# A minibinder against a bacterial PTS EIIA type-2 domain

A histidine on one of the target's strands sits in the middle of this binding site, with loops and helices around it. The target is a bacterial PTS EIIA type-2 domain-containing protein, and the binder is an 89-residue helical minibinder. Nothing was assayed: all structures and effects on binding are a model's predictions.

Target sequence: MKLGDLLKENALIPNLSAHDKKGVLVEFAERAQAINPVLKKETVFQILHNREDLGSTAVGNGVAIPHGKVPGLDSIIAIFGRSEEGIDFQAHDEKPTHLFFVLLAPESAIGNHLQALARLSRLLKESHIREKLVNCPQEELYDFLLAEDEKI

Starting binder: MRWFREILDVFRENGLEEFIEELERAFRRALRRLERAGDPEAYEREMQRVLYDAASMVVIYKAMVERGASEAEKRRFRRRLRRRLRRVA

Computed backbone of the complex, before any changes:
Amino acid sequence: MKLGDLLKENALIPNLSAHDKKGVLVEFAERAQAINPVLKKETVFQILHNREDLGSTAVGNGVAIPHGKVPGLDSIIAIFGRSEEGIDFQAHDEKPTHLFFVLLAPESAIGNHLQALARLSRLLKESHIREKLVNCPQEELYDFLLAEDEKI
Amino acid sequence: MRWFREILDVFRENGLEEFIEELERAFRRALRRLERAGDPEAYEREMQRVLYDAASMVVIYKAMVERGASEAEKRRFRRRLRRRLRRVA
């Protein structure tokens, strides 16, 4: 499954406004509704929040991958967000989180969702990719992400 | 069931084979409850949701380990995972 199938250009938030974990999840829930109005932001927020309660989705090195299954969704959606200041996302390495990939999946897409989650984790393992994502102009983000995804 | 096999594969591929026998036992118990469920489709969706959440925790865990999670963090994760799996059965 390729990132270009999941992440659309209107799903990039190059400058997250939120200052804390709850605010970040609200901002992503709002964008999810804006991308697909069938998705209700309160429902998306609750799903993301409930998943975080099982254990933070921050993987370390400034990256988090919030995710969940959303009733009524017909395909996997990815949303990218970047925070210049960083957010306390309760990462195991105690570093602030600057890069966020949210994955929302249909209830029926178990295998595909887990594969997408693993693929994003691998993409964001490389320090040069993270450094570029943090620093590059917003105009370059989408093409850069797609190009790096093709290499893995 | 294909979806359960996919979940088992996630545990195997991420170094958590110790949970496979427990998962299989919990799944068999859940299947017996499914046979008696008033709404089998709703029950199966909830089974899938709980086990999917556990599998997603495993994917995050592997990412944390690759980024240098400590032995204490690994132990905390395993406790959380066991707690989640007890809810299946």

In the starting model, the binder's third helix lay across the site, with its Ser56 hydrogen-bonded to target His67 and Arg51. Its first helix met target Ile110, Gly111 and Leu114. Edits always refer to the binder, and each mutant was built on and compared with the baseline, the best design up to that point.

## M64Q and R67N

Together, M64Q and R67N improved predicted binding. Both lie on helix 3. Gln64 kept the methionine's contacts with target Val59 and His92 and added hydrogen bonds to the backbone of target Ser56 and Ala58. Binder Arg67 had made extensive contacts, but near the like-charged target Arg130; the neutral Asn67 instead bonded to target Asn61 and the backbone of target Val59. Amides probably suit this loop's exposed backbone, although neither edit was tried alone. The pair entered the baseline.

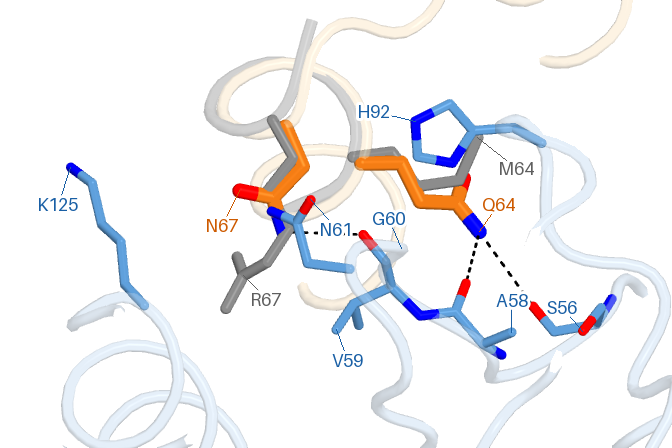
R67N and M64Q near target Ser56, Ala58, Val59, Asn61 and His92, with old side chains gray, new ones orange and target residues blue. The close-ups each come from a single predicted structure, whose polar contacts are dashed; a bond that most other predictions lack is treated as absent in the text.

## E6L and I60H

The predicted effect of E6L with I60H was a large impairment. On helix 1, Leu6 could not replace the glutamate's hydrogen bond to the backbone of target Gly111. On helix 3, Ile60 had nestled against target Thr57, Val59, His67 and Leu117. His60 gained backbone hydrogen bonds to target Thr57 and Ile65 but lost the His67 and Leu117 contacts, suggesting that nonpolar fit mattered more here.

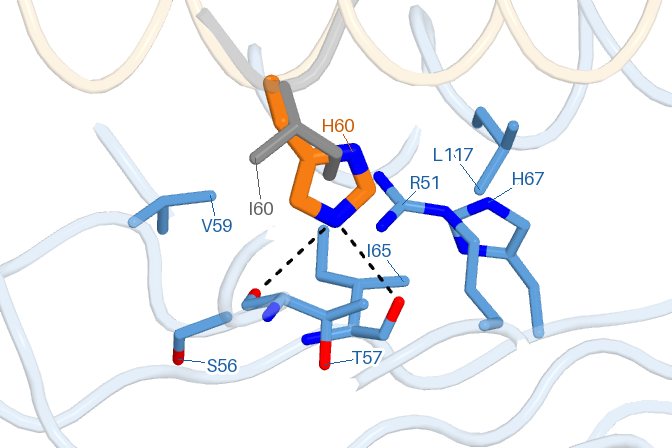
I60H among target Thr57, Val59, Ile65, His67 and Leu117.

## E6I, I60E and Q64Y

Following E6I, I60E and Q64Y, the binder was expected to bind far less tightly. It could not be placed reliably on the target, so the new contacts are unknown. Plausibly, Glu60 brought a charge into a largely nonpolar spot, Ile6 could not bond to target Gly111, and Tyr64 could not reproduce the glutamine's bonds to the loop.

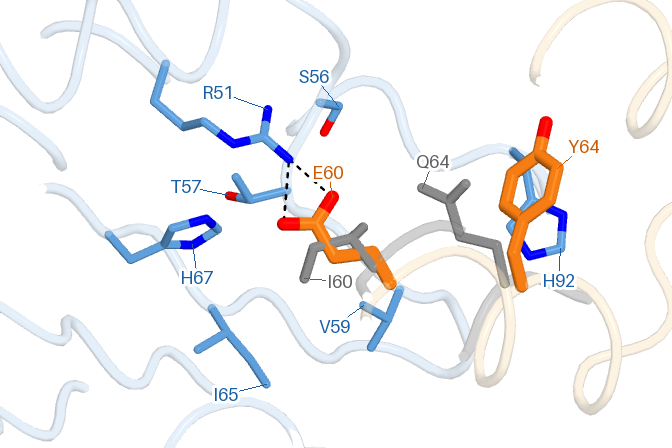
I60E and Q64Y beside target Ser56, Thr57, Val59, His67 and His92.

## Y52E, A63V and A69H

The Y52E, A63V, A69H variant seemed, in the model, to bind less strongly than the baseline. Tyr52, on helix 3, had touched target Lys69, His113 and Leu114 and hydrogen-bonded to His113. Glu52 exchanged the His113 and Leu114 contacts for a salt bridge with Lys69 and a contact with target Ile110. Val63 additionally reached target Ser121. His69, in the binder's loop, stayed against target His92, but binder Asn67 and Glu73 lost their contacts there, perhaps through crowding.

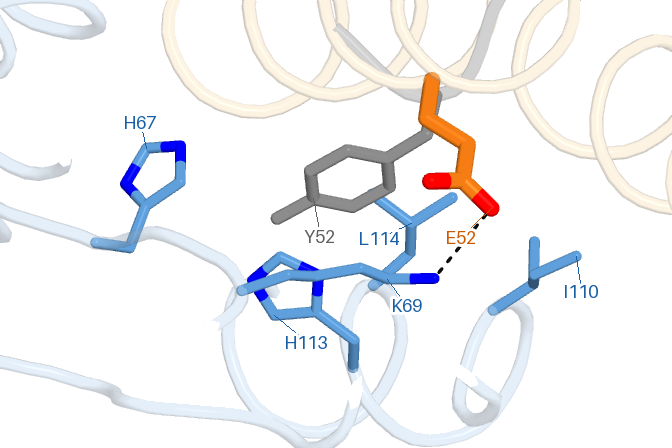
Y52E near target Lys69, Ile110, His113 and Leu114.

## Y52G, E73H and R84Q

The Y52G, E73H, R84Q mutant was predicted to bind more avidly than the baseline. Gly52 gave up nearly all of the tyrosine's contacts, while neighboring binder Asp53 gained a salt bridge with target Lys69, possibly because the ring no longer stood in the way. On helix 4, His73 and Gln84 kept their predecessors' contacts with target His92 and Leu54, respectively, with less charge. All three edits were carried forward.

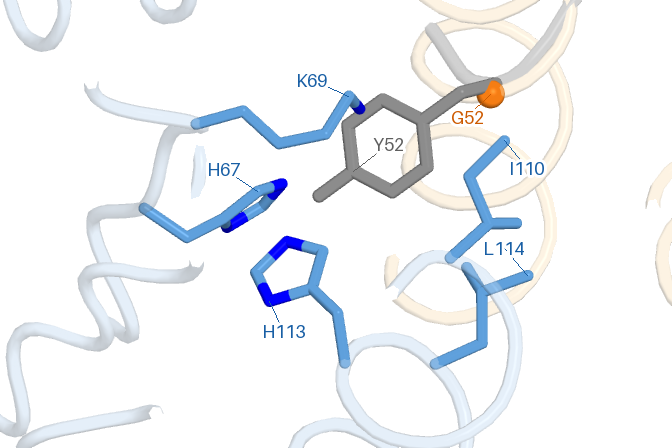
Y52G near target Lys69, His113 and Leu114.

## V10A and R49S

V10A with R49S strengthened binding in the prediction. Ala10 kept the valine's contact with target Leu114 and added Gln115. Along helix 1, Ile7 now reached Leu114, and Glu13 and Asn14 hydrogen-bonded to Gln115, so the smaller side chain may have let the helix settle differently. Binder Trp3 and Ile60 lost touch with target Ile110 and Leu117, respectively. Ser49, like the arginine, only grazed target Lys69. This mutant became the baseline.

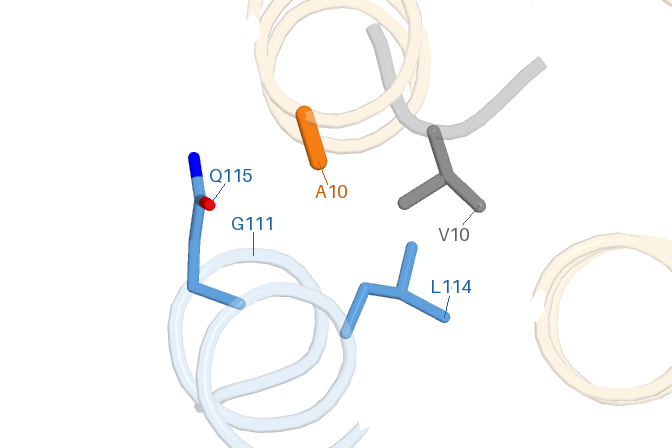
V10A beside target Gly111, Leu114 and Gln115, with the old binder overlaid on the new pose.

## E13M and Q48G

For E13M and Q48G, the computed verdict was a probable wash. Met13 rested against target Gln115 instead of hydrogen-bonding to it, and Gly48, on helix 3, lost the glutamine's bond to the backbone of target Glu107. Neither bond appeared essential, and the baseline stayed unchanged.

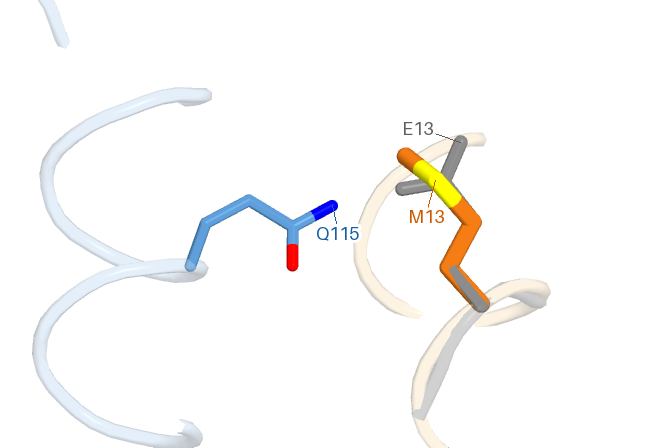
E13M beside target Gln115.

## A10S, M57W and Q64L

With A10S, M57W and Q64L, the binder was predicted to hold the target much less tightly. The polar Ser10 lost the alanine's contacts, and binder Ile7, Glu13 and Asn14 came away from target Leu114 and Gln115. Leu64 still touched target Val59 and His92 but could not hydrogen-bond to the loop backbone. Trp57, on helix 3, added target Arg51 to the methionine's Leu54 contact, evidently without offsetting the losses.

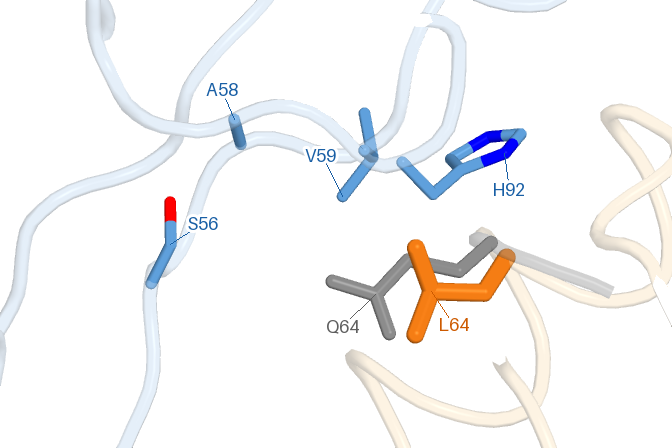
Q64L beside target Ser56, Ala58, Val59 and His92.

## I7F and A69L

Modelled binding of the I7F, A69L variant appeared weaker than the baseline's. Phe7 met target Ile110 and Leu114 as the isoleucine had, and Leu69 met target His92 as the alanine had. Binder Trp3 and Gln48 even gained contact with Ile110. The contacts did not explain the decline, though both edits added bulk.

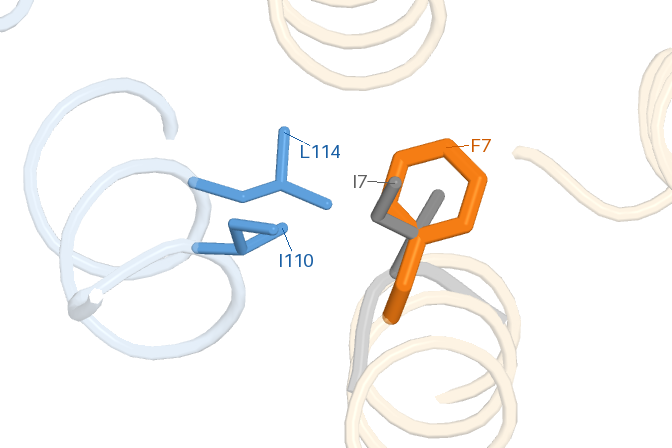
I7F against target Ile110 and Leu114.

## Q64L, H73E and Q84R

The Q64L, H73E, Q84R mutant was expected to bind far less avidly than the baseline. Leu64 again lacked the bonds to the backbone of target Ser56 and Ala58. Glu73 and Arg84 restored the starting residues, with the same target partners, His92 and Leu54. Helix 1 also lost contacts with target Leu114 and Gln115. Q64L recurred in a steep decline, which implicated it without isolating it.

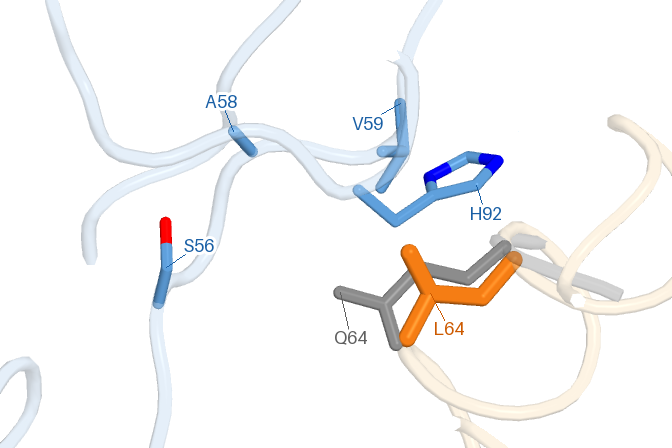
Q64L with target Ser56, Ala58, Val59 and His92.

## Y43F and K62R

Y43F and K62R had essentially no effect on predicted binding. Both were conservative changes on helix 3, and neither position made lasting contact with the target before or after. They were not kept.

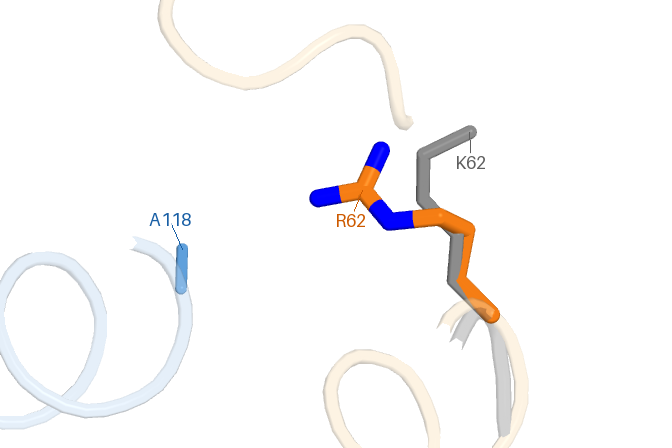
K62R with target Ala118.

## Q48M, L51F and R78L

Q48M, L51F and R78L came out as a likely wash in the model. Met48 traded the backbone bond to target Glu107 for nonpolar contact with target Ile110, which binder Trp3 also regained. Positions 51, on helix 3, and 78, on helix 4, remained off the interface. The baseline was retained.

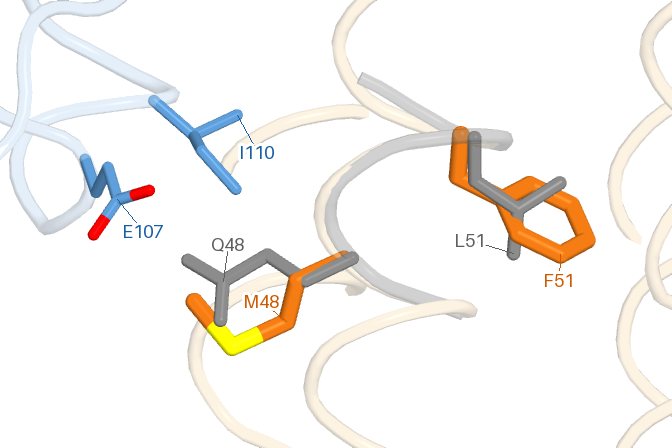
Q48M and L51F with target Glu107 and Ile110.

## N14I, A55R and A69M

After N14I, A55R and A69M, the binder was computed to bind much less tightly. Asn14 had hydrogen-bonded to target Gln115 and Arg122 and touched Ala118; Ile14 kept none of this. Arg55, on helix 3, put a long, charged side chain against target Leu114 in place of a methyl group. It may have displaced helix 1, since binder Glu6 and Ile7 lost their contacts. Met69 remained against target His92, where binder Gln64 and Gly68 gained backbone hydrogen bonds.

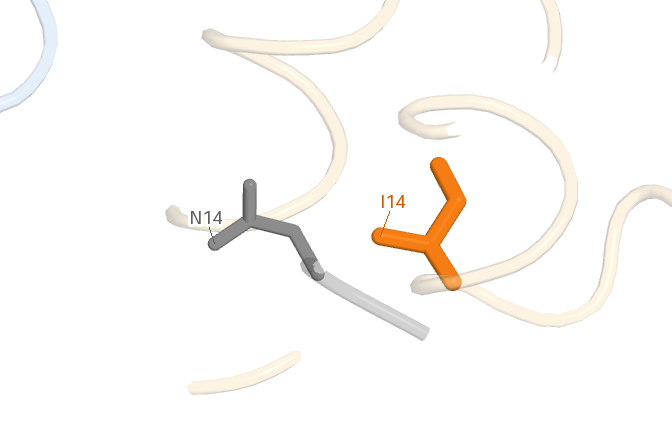
N14I, with the old binder overlaid on the new pose and no target residue near enough to draw.

## F11K and S49N

The F11K, S49N variant looked weaker than the baseline in predicted binding. Asn49 gained a hydrogen bond to target Lys69, which the serine had only brushed. Phe11 had been at the fringe of target Leu114, and Lys11 made no lasting contact. Binder Trp3 and Ile60 gained contacts, but Glu6, Ile7 and Ala10 lost some, hinting that the phenylalanine had helped position helix 1.

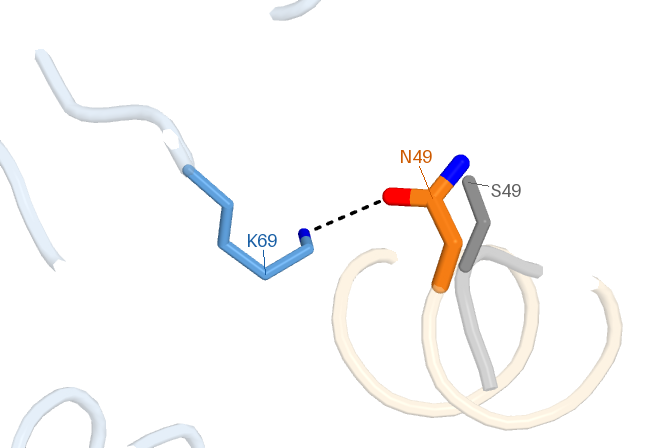
S49N beside target Lys69.

## W3L, E66W and R80N

The W3L, E66W, R80N mutant was predicted to bind less avidly than the baseline. Trp66, on helix 3, lay against target Arg122 and Lys125 but sacrificed the glutamate's salt bridge with Lys125, a plausible cost on this basic patch. Leu3 made fuller contact with target Ile110 than the tryptophan had, and Asn80, on helix 4, stayed marginal like the arginine. Binder Gln48 also lost its bond to target Glu107.

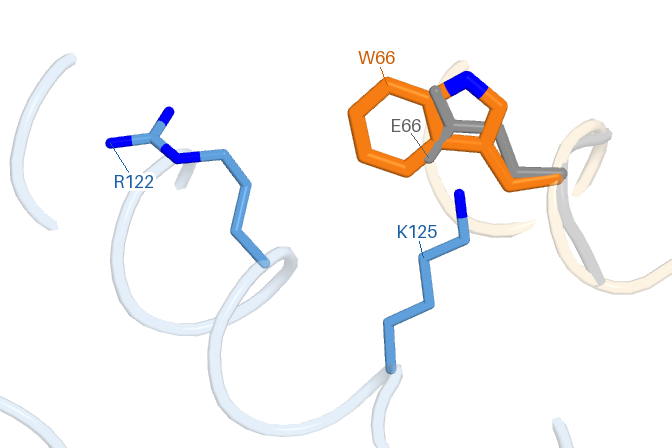
E66W beside target Arg122 and Lys125.

## A55M, G68N and A69R

A55M, G68N and A69R greatly weakened predicted binding. Met55 still touched target Leu114, but binder Glu6, Ala10 and Glu13 lost contacts. As with Arg55, helix 1 loosened, suggesting that size was the problem rather than charge alone. In the binder's loop, Asn68 met target His92 more fully than the glycine had, while Arg69 lost the alanine's contact with it.

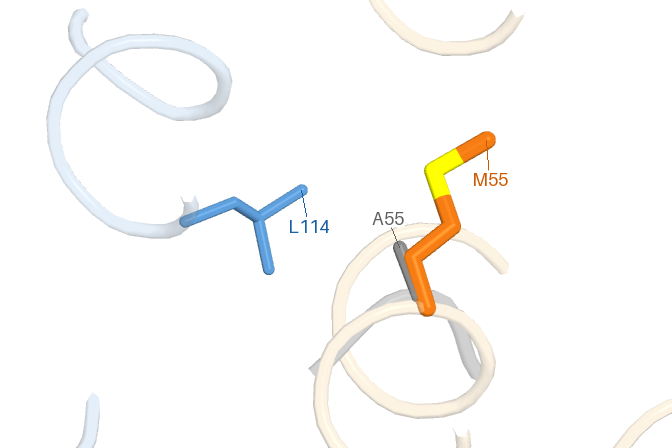
A55M against target Leu114.

## The final design

The best design was the baseline reached with V10A and R49S, which also carried Y52G, M64Q, R67N, E73H and R84Q. Its predicted binding was far better than the starting binder's, and its interface was modelled with confidence.

Final binder: MRWFREILDAFRENGLEEFIEELERAFRRALRRLERAGDPEAYEREMQSVLGDAASMVVIYKAQVENGASEAHKRRFRRRLRRQLRRVA

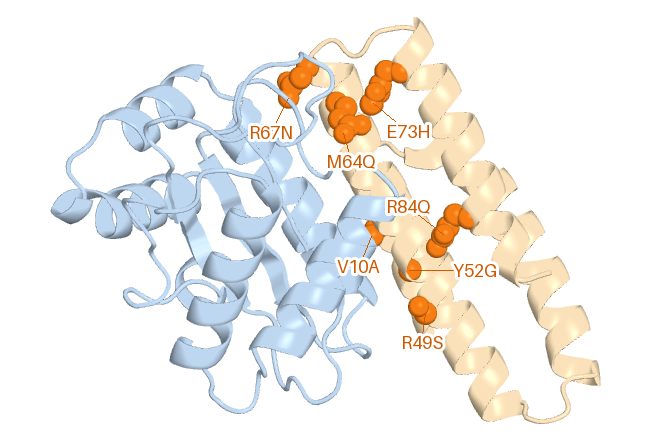
The final complex, with the target pale blue, the binder pale orange and side chains that differ from the start as orange spheres.

## What the predictions favor

Because edits came in groups, preferences at single positions are inferences. At the center, the predictions favor a nonpolar Ile60 against target Thr57, Val59 and His67. Binder Ser56 and Val59, never varied, bonded to target Arg51 and His67 and covered target Leu117 and Ala118, respectively. The target loop from Ser56 to Asn61 appears to want amides, supplied by binder Gln64 and Asn67.

Around target Leu114, the predictions favor small binder residues, Ala10 and Ala55, alongside Ile7, with Glu6 bonding to target Gly111 and Asn14 to target Gln115 and Arg122. Acidic binder Asp53 and Glu66 pair with target Lys69 and Lys125, and Gly52 may leave room for the former. Binder positions 13, 43, 48, 51, 62 and 78 tolerated the changes tried.

The changes to avoid are those that accompanied weaker predicted binding: polar or charged residues at binder position 60, hydrophobic replacements at 6, 14, 64 or 66, and larger side chains at 55 or 69.